A nanobody against an OmpA-like domain

The surface this nanobody covers is a stretch of helix and the loops beside it, on an OmpA-like domain-containing protein from Gammaproteobacteria. It offers aromatic and aliphatic side chains, exposed backbone, and charges of both signs.

Target sequence: MNSFHGVLEEIRIEGHTSSIWVGASEEDAYFFNMKLSQDRTNAVLTYVHFTEDDSDMRKWIRKNVAAAGYSSSRLILTKDGLEDRERSRRVDFKVVTNAETQIRKILTE

Starting nanobody: QVQLVETGGGLVQPGGSLRLSCTASGFTIRYKNMTWYRQAPGKQRELVAVILGYSGSPNYTDSVRGRFTISRDNTKNMVYLQMNSLKPEDTAVYYCNVYDSDSWGQGTQVTVSS

Predicted complex (target, then binder):
Amino acid sequence: MNSFHGVLEEIRIEGHTSSIWVGASEEDAYFFNMKLSQDRTNAVLTYVHFTEDDSDMRKWIRKNVAAAGYSSSRLILTKDGLEDRERSRRVDFKVVTNAETQIRKILTE
Amino acid sequence: QVQLVETGGGLVQPGGSLRLSCTASGFTIRYKNMTWYRQAPGKQRELVAVILGYSGSPNYTDSVRGRFTISRDNTKNMVYLQMNSLKPEDTAVYYCNVYDSDSWGQGTQVTVSS
């Protein structure tokens, strides 16, 4: 029996951007960057799905992999505390589990 | 040489139309997010439109939505801005660029005057 079956909630493809659009308000920049981050993660999910030849694996990907855009809400900073634009522009794969919730249920008994 | 050259500007009456072209050389625009900006005399450069690199989905600032159309031709390495229903406040030098680039071309002048 697969021991990971009940712990995994999703694999999330996260798109992140820098904060800056020259000549745009902060609010406009956020929403333009939201569209950009979503475009990127959709492209990654599409690639991952169609690179897989096995139909059961494709079905698993559709069930368990999500794509999300975060715009500029999760910037990476340099050691001087300034925005690192190159490192902020990224795609992350995050494994989301319910392990902490399961442990808490056990401990509160 | 990495270059972006804007053409197609000119003098036009209010309500008229112009089509701007941007020719990229030294790199491919494929998968890059491409933009149009404009700068009126005495004002800061402002974003006008963006076309996304993967989906090709466009987005516009409110002042031009419904009147301007951004498009791309990755095979010709070109970006376009179709400008309809032009107004005097659209008078500016127009620049195309790659998202987050600090390098700017000479731009192309658009003047909307009666």

Numbering runs sequentially along each chain, without an antibody scheme. The target's helical part presents F32, N33, K35, L36, D39, R40 and A43, and its loops present I20, W21, V22, G23 and R89. All structures and binding effects here are computed, and none is measured.

At the start, the binder's CDR2 lies along the helix, its framework touches target W21, V22 and F32, and its CDR3 reaches target W21, L36 and R89. Each round makes swaps in the working design, the best so far, and is compared with it. Swaps always name binder residues.

What does L52V/Y99W do, with one swap in CDR2 and one in CDR3? Prediction: binding is much weaker, and both are dropped. Binder L52 rests against target K35, L36 and D39, while Y99 touches target W21 and L36 and hydrogen-bonds to target S18 and N33. The variant has no reliable pose, so its contacts are unknown. Valine may be too short or tryptophan too bulky.

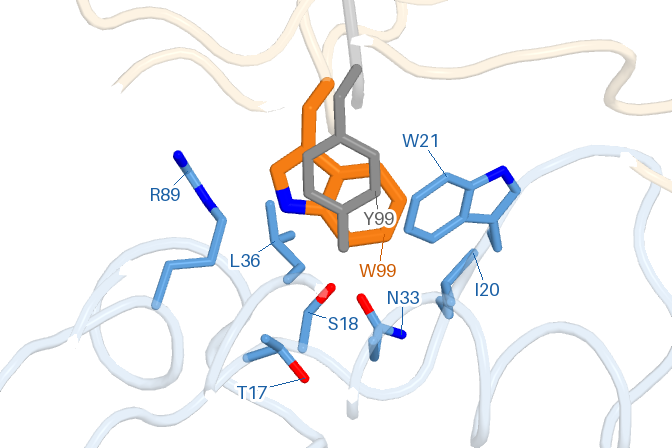
Y99W near target S18, W21, N33 and L36, with the old side chain gray, the new one orange and target residues blue. Here and below, any dashes link polar atoms that lie close in one sampled model; the text counts only contacts that most of the models share.

How about N33D/Y54F, in CDR1 and CDR2? Prediction: binding is about the same, so the working design stays. Binder N33 touches target L36; aspartate instead forms a salt bridge with target R40 but sits near the negative D39, and these effects may cancel. F54 keeps the tyrosine's backbone hydrogen bond to target D39 and its contact with A43, and also meets R40.

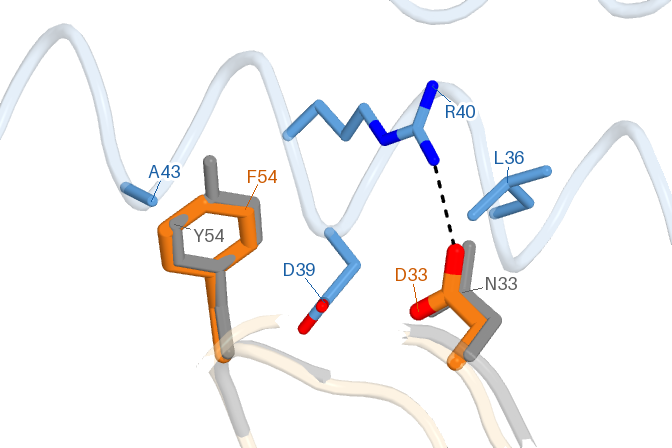
N33D/Y54F beside target L36, D39, R40 and A43.

What happens with Y99F alone? Prediction: the effect is neutral, and tyrosine stays. Phenylalanine lacks the hydroxyl and loses the hydrogen bonds to target S18 and N33, but still lies against W21 and L36. Those bonds appear to add little here.

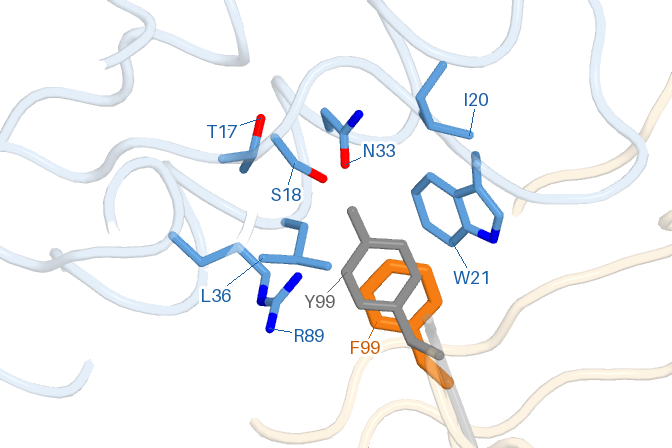
Y99F among target S18, W21, N33 and L36.

What follows from V50F/Y99G, which enlarges a CDR2 side chain and removes one from CDR3? Prediction: binding is stronger, and both swaps enter the working design. F50 meets target W21 and F32 as valine does, with a broader face for those aromatic rings. G99 makes no lasting contact, and binder N59 trades its contact with target F32 for a hydrogen bond to K35. Better packing at 50 is a plausible source of the gain, though neither swap is tested alone.

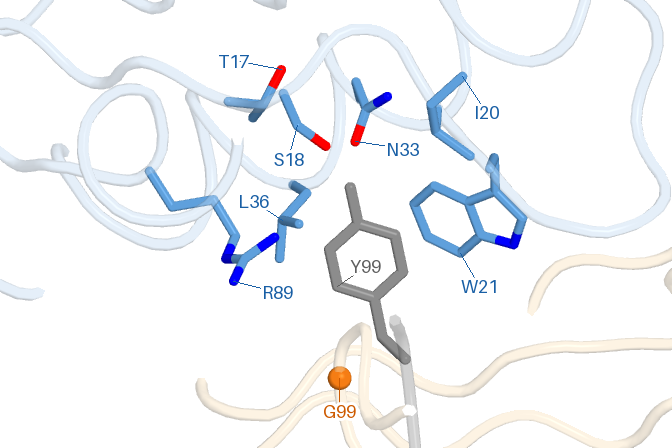
Y99G with target S18, W21, N33 and L36.

Where does G53A/D100R, in CDR2 and CDR3, take us? Prediction: binding is essentially unchanged, and neither is kept. G53 only grazes target D39, whereas A53 makes a backbone hydrogen bond to it. Arginine at 100 gives up the salt bridge to target R89 and puts like charges together, but hydrogen-bonds to target N33 and the I20 backbone. The gains may offset the loss.

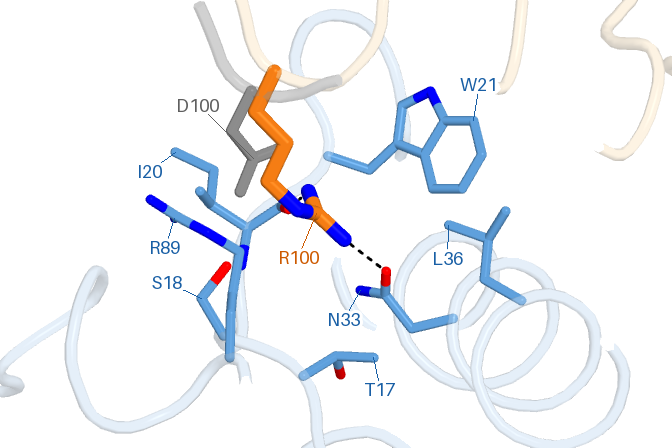
D100R near target I20, N33 and R89.

What about N33D/F50V? Prediction: the pair is expected to hurt binding and is set aside. D33 again sits between attraction to target R40 and repulsion from D39, keeping L36 but losing the asparagine's contact with W21. V50 touches target W21 but no longer F32, and binder N59 loses its bond to K35. Since N33D was tolerated in an earlier pair, the missing ring at 50 is the likelier cause.

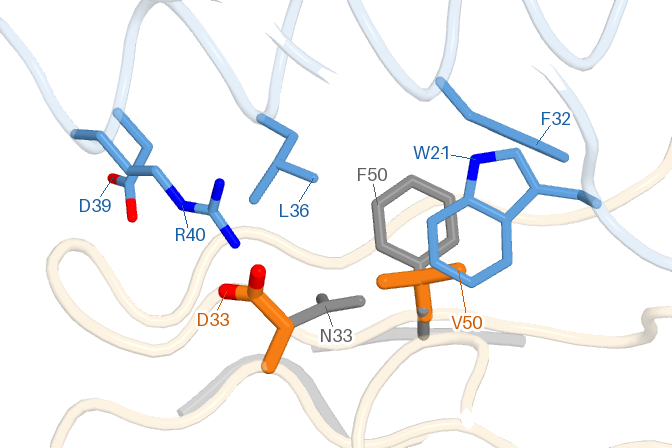
N33D/F50V with target W21, F32, L36, D39 and R40.

What comes of N33P/G99Y, in CDR1 and CDR3? Prediction: the effect is positive, and both are carried forward. P33 keeps the asparagine's contacts with target W21 and L36, now through a rigid, nonpolar ring. Y99 lies against the same residues, where glycine offered nothing, and makes a backbone-to-backbone hydrogen bond with target V22. Together they probably cover this hydrophobic patch better, though their shares cannot be separated.

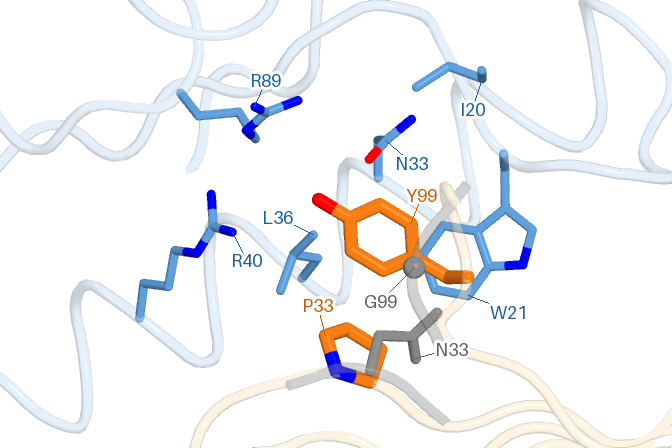
N33P/G99Y near target I20, W21 and L36, with the earlier binder superposed on the variant's pose.

How does Y99R/D102G, both in CDR3, fare? Prediction: binding is weaker, and the working design stands. R99 still touches target W21 and L36, and hydrogen-bonds to target S18, N33 and the I20 backbone. However, it brings positive charge near R89, and both position 99 and binder Y37 lose their bonds to the V22 backbone. G102 gives up only a glancing contact with V22. The new hydrogen bonds seem not to cover these costs.

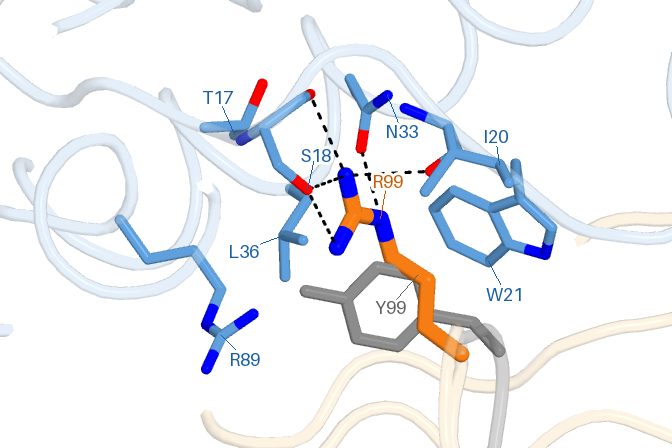
Y99R among target S18, I20, W21, N33, L36 and R89.

And Y99V by itself? Prediction: the effect is negative, so tyrosine remains. Valine touches target W21 but loses L36 and the backbone bond to V22. It is hydrophobic, but apparently too short to span the patch.

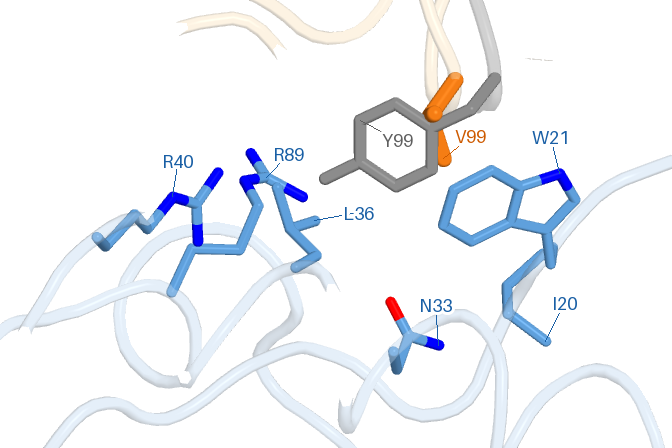
Y99V beside target W21 and L36.

What if the aromatic swaps F50W/Y99F come together? Prediction: they weaken modelled binding and are not kept. W50 retains target W21 and F32 and reaches K35, while binder L52 loses K35, which suggests crowding. F99 retains target W21 and L36 but lacks the backbone bond to V22. Y99F was neutral in the starting design, but its surroundings have changed, so either swap could contribute.

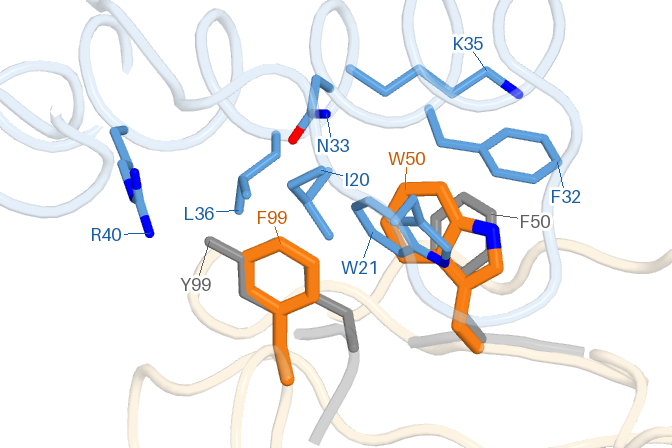
F50W/Y99F with target W21, F32, K35 and L36.

What does Y31G do in CDR1? Prediction: the swap is expected to help binding, and it joins the working design. Neither tyrosine nor glycine makes a steady contact with the target here, and elsewhere binder L47 merely loses its contact with target F32. The contacts do not explain the gain. Glycine might let the loop settle differently, but that is conjecture.

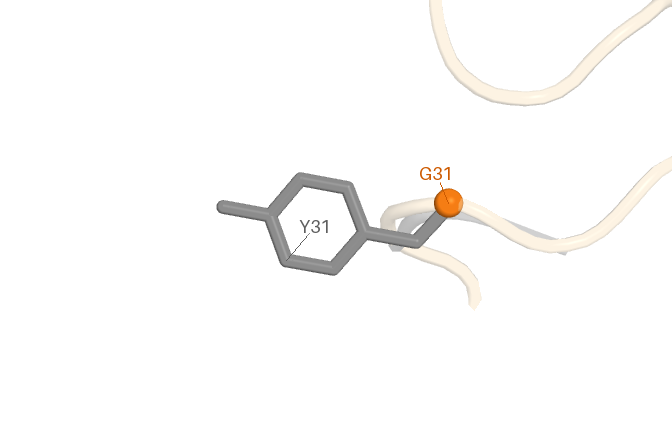
Y31G, with no target residue close enough to be drawn.

What is the effect of S55K/Y99I, in CDR2 and CDR3? Prediction: it is strongly negative, and both are dropped. Binder S55 hydrogen-bonds to target D39 through backbone and side chain, and Y99 spans target W21 and L36. No dependable pose emerges for the variant. Lysine might seem a natural partner for aspartate, but its long chain may not fit where serine does, and isoleucine may fall short as valine did.

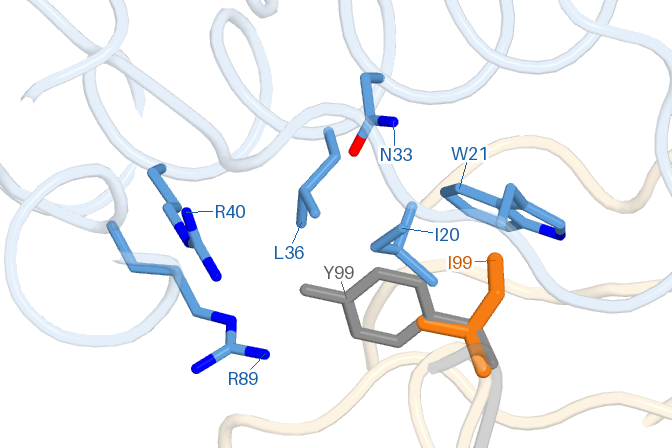
Y99I near target W21 and L36, with the variant superposed on the earlier design's pose.

How does the binder respond to F50V/Y99Q? Prediction: binding is far weaker, and the working design is unchanged. V50 still touches target W21 and F32, but Q99 keeps only W21, losing L36 and the bond to V22. Binder P33 also loses W21. New contacts from binder L47 and N59 apparently cannot replace the two aromatic rings.

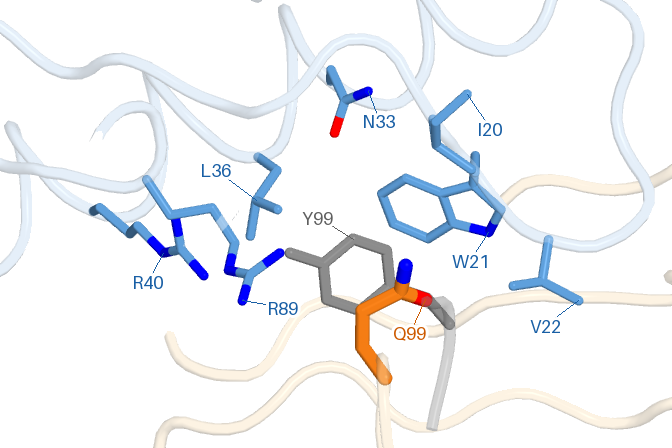
Y99Q beside target W21, V22 and L36.

What about F50I/L52N, both in CDR2? Prediction: the pair greatly weakens computed binding and is discarded. I50 stays in touch with target W21 and F32. N52 only brushes target K35 and D39 and loses L36, whereas leucine rests on all of them. A polar amide probably suits this spot poorly, and the smaller residue at 50 may add to the cost.

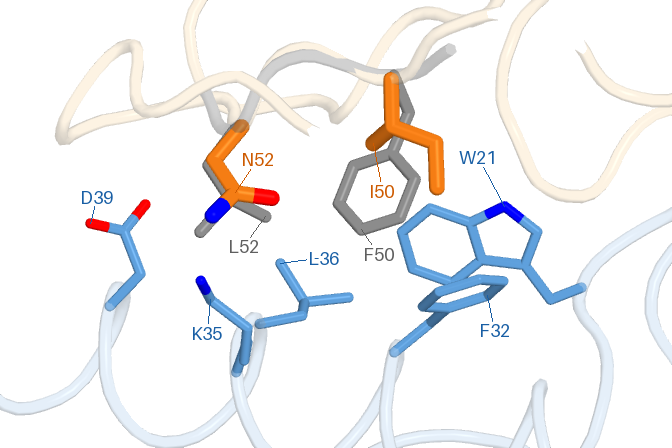
F50I/L52N with target W21, F32, K35, L36 and D39.

What do the conservative swaps F50L/D100E bring? Prediction: the effect is strongly negative, and neither is retained. L50 still meets target W21 and F32, and E100 keeps the salt bridge to R89. Yet binder Y99 loses its backbone bond to target V22, and binder W104 loses contact with V22 too. Either swap may shift the binder, so keeping the same partners need not mean keeping the fit.

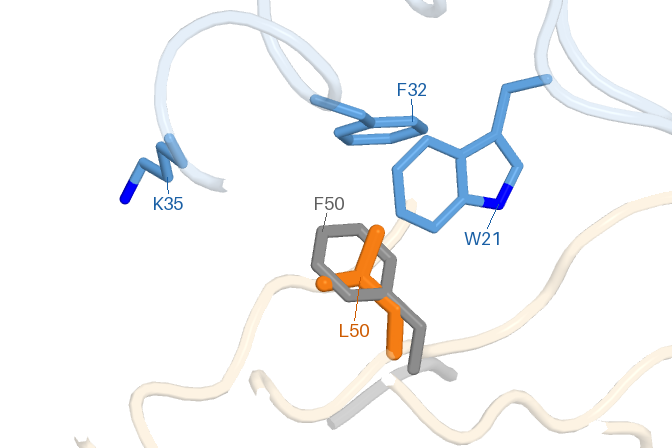
F50L near target W21, F32 and K35.

Where does Y54F/D102A, in CDR2 and CDR3, leave things? Prediction: binding is about level, and the working design stays. F54 keeps the backbone bond to target D39 and lies against D39, R40 and A43, just as tyrosine does. A102, like aspartate, only skims target V22. The hydroxyl at 54 and the charge at 102 both look dispensable.

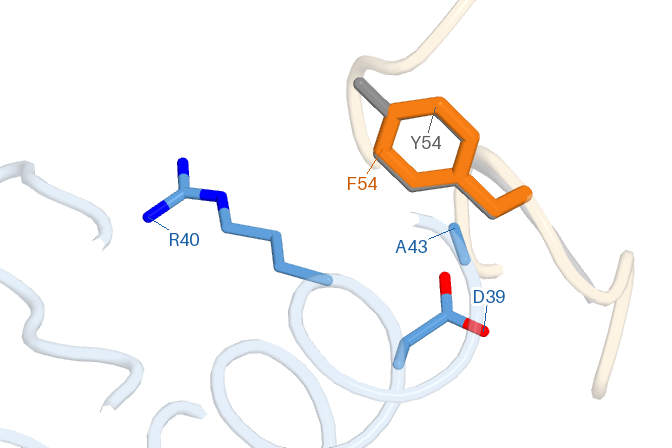
Y54F against target D39, R40 and A43.

What happens with Y54N/Y99F? Prediction: binding is much weaker, so both are left behind. N54 adds a side-chain hydrogen bond to target D39 but loses R40. F99 keeps target W21 and L36 without the bond to V22, while binder P33 loses W21 and binder W104 loses V22. The missing ring at 54 may matter, although F99 has again cost the backbone bond and may share the blame.

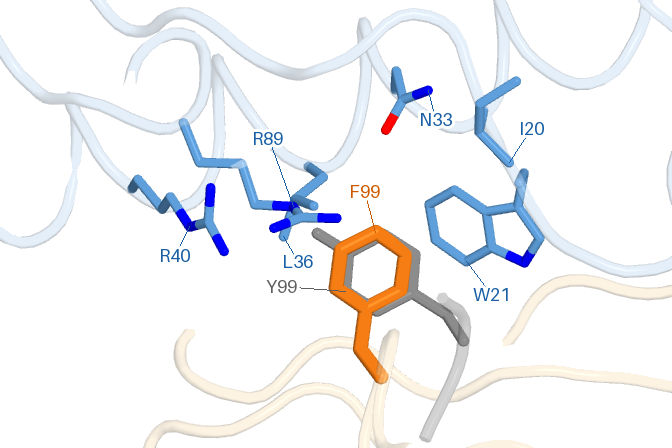
Y99F among target I20, W21 and L36.

How does Y99L do on its own? Prediction: it is expected to hurt binding greatly, and tyrosine stays. Leucine touches target W21 but loses L36 and the bond to V22. Binder P33 and W104 again lose their contacts with target W21 and V22. As with valine, hydrophobicity seems insufficient without the ring's reach and flat shape.

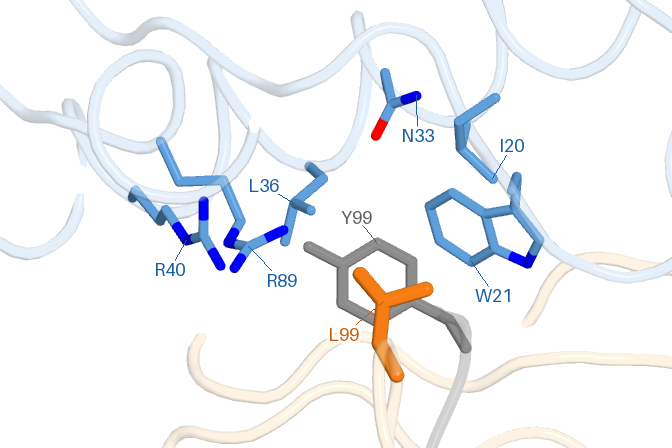
Y99L beside target W21 and L36.

What follows from the neighboring CDR2 swaps G53Y/Y54R? Prediction: the effect is strongly negative, and neither is adopted. Y53, despite its size, only grazes target D39, as glycine does. R54 keeps the backbone bond to D39 and touches A43, but no longer lies against D39 or R40. Losing the ring at 54 could explain this, as could strain from replacing glycine with a bulky residue.

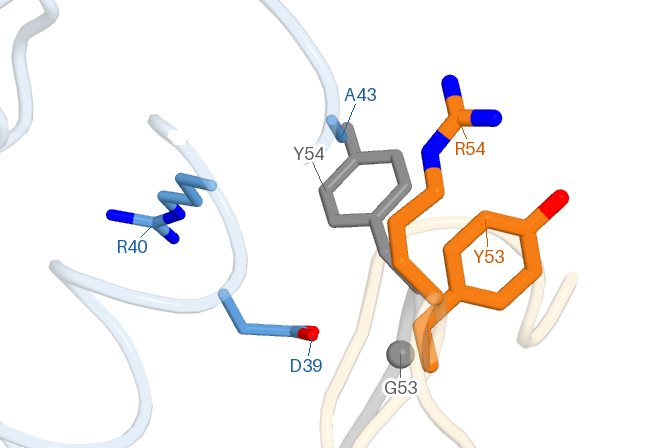
G53Y/Y54R with target D39, R40 and A43.

The best design overall is the one reached at Y31G, carrying Y31G/N33P/V50F relative to the start, with Y99 restored. Its predicted binding is far stronger than the starting nanobody's, and its interface is modelled with confidence.

Final nanobody: QVQLVETGGGLVQPGGSLRLSCTASGFTIRGKPMTWYRQAPGKQRELVAFILGYSGSPNYTDSVRGRFTISRDNTKNMVYLQMNSLKPEDTAVYYCNVYDSDSWGQGTQVTVSS

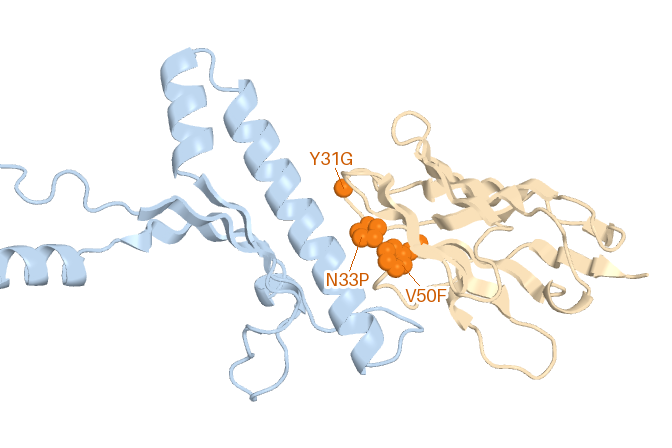
The final complex, with the target pale blue, the binder pale orange and side chains that differ from the start as orange spheres.

So what does this target want? The predictions favor close, nonpolar cover over target W21, F32 and L36, supplied by binder F50, P33 and Y99. At 50 they favor phenylalanine, since every variant replacing it with an aliphatic residue or tryptophan fares worse, though always alongside another swap. At 99 they favor tyrosine, with valine and leucine each unfavorable alone. Glycine there belongs to an earlier improvement, so this preference may depend on its neighbors.

Along the helix, the predictions favor leucine at 52, an aromatic ring at 54, either tyrosine or phenylalanine, and serine at 55, with 54 and 55 hydrogen-bonding to target D39. These preferences also come from paired swaps. At the edges, binder Y37 and W104 hold target V22, and D100 pairs with target R89, although an earlier variant tolerates losing that salt bridge. Glycine is favored at 31, for reasons the contacts do not reveal.

The changes to avoid, by these predictions, are trading the interface rings for aliphatic, polar or charged side chains, shortening L52, and adding bulk at 53 or 55. An extra hydrogen bond or salt bridge is not expected to make up for lost packing.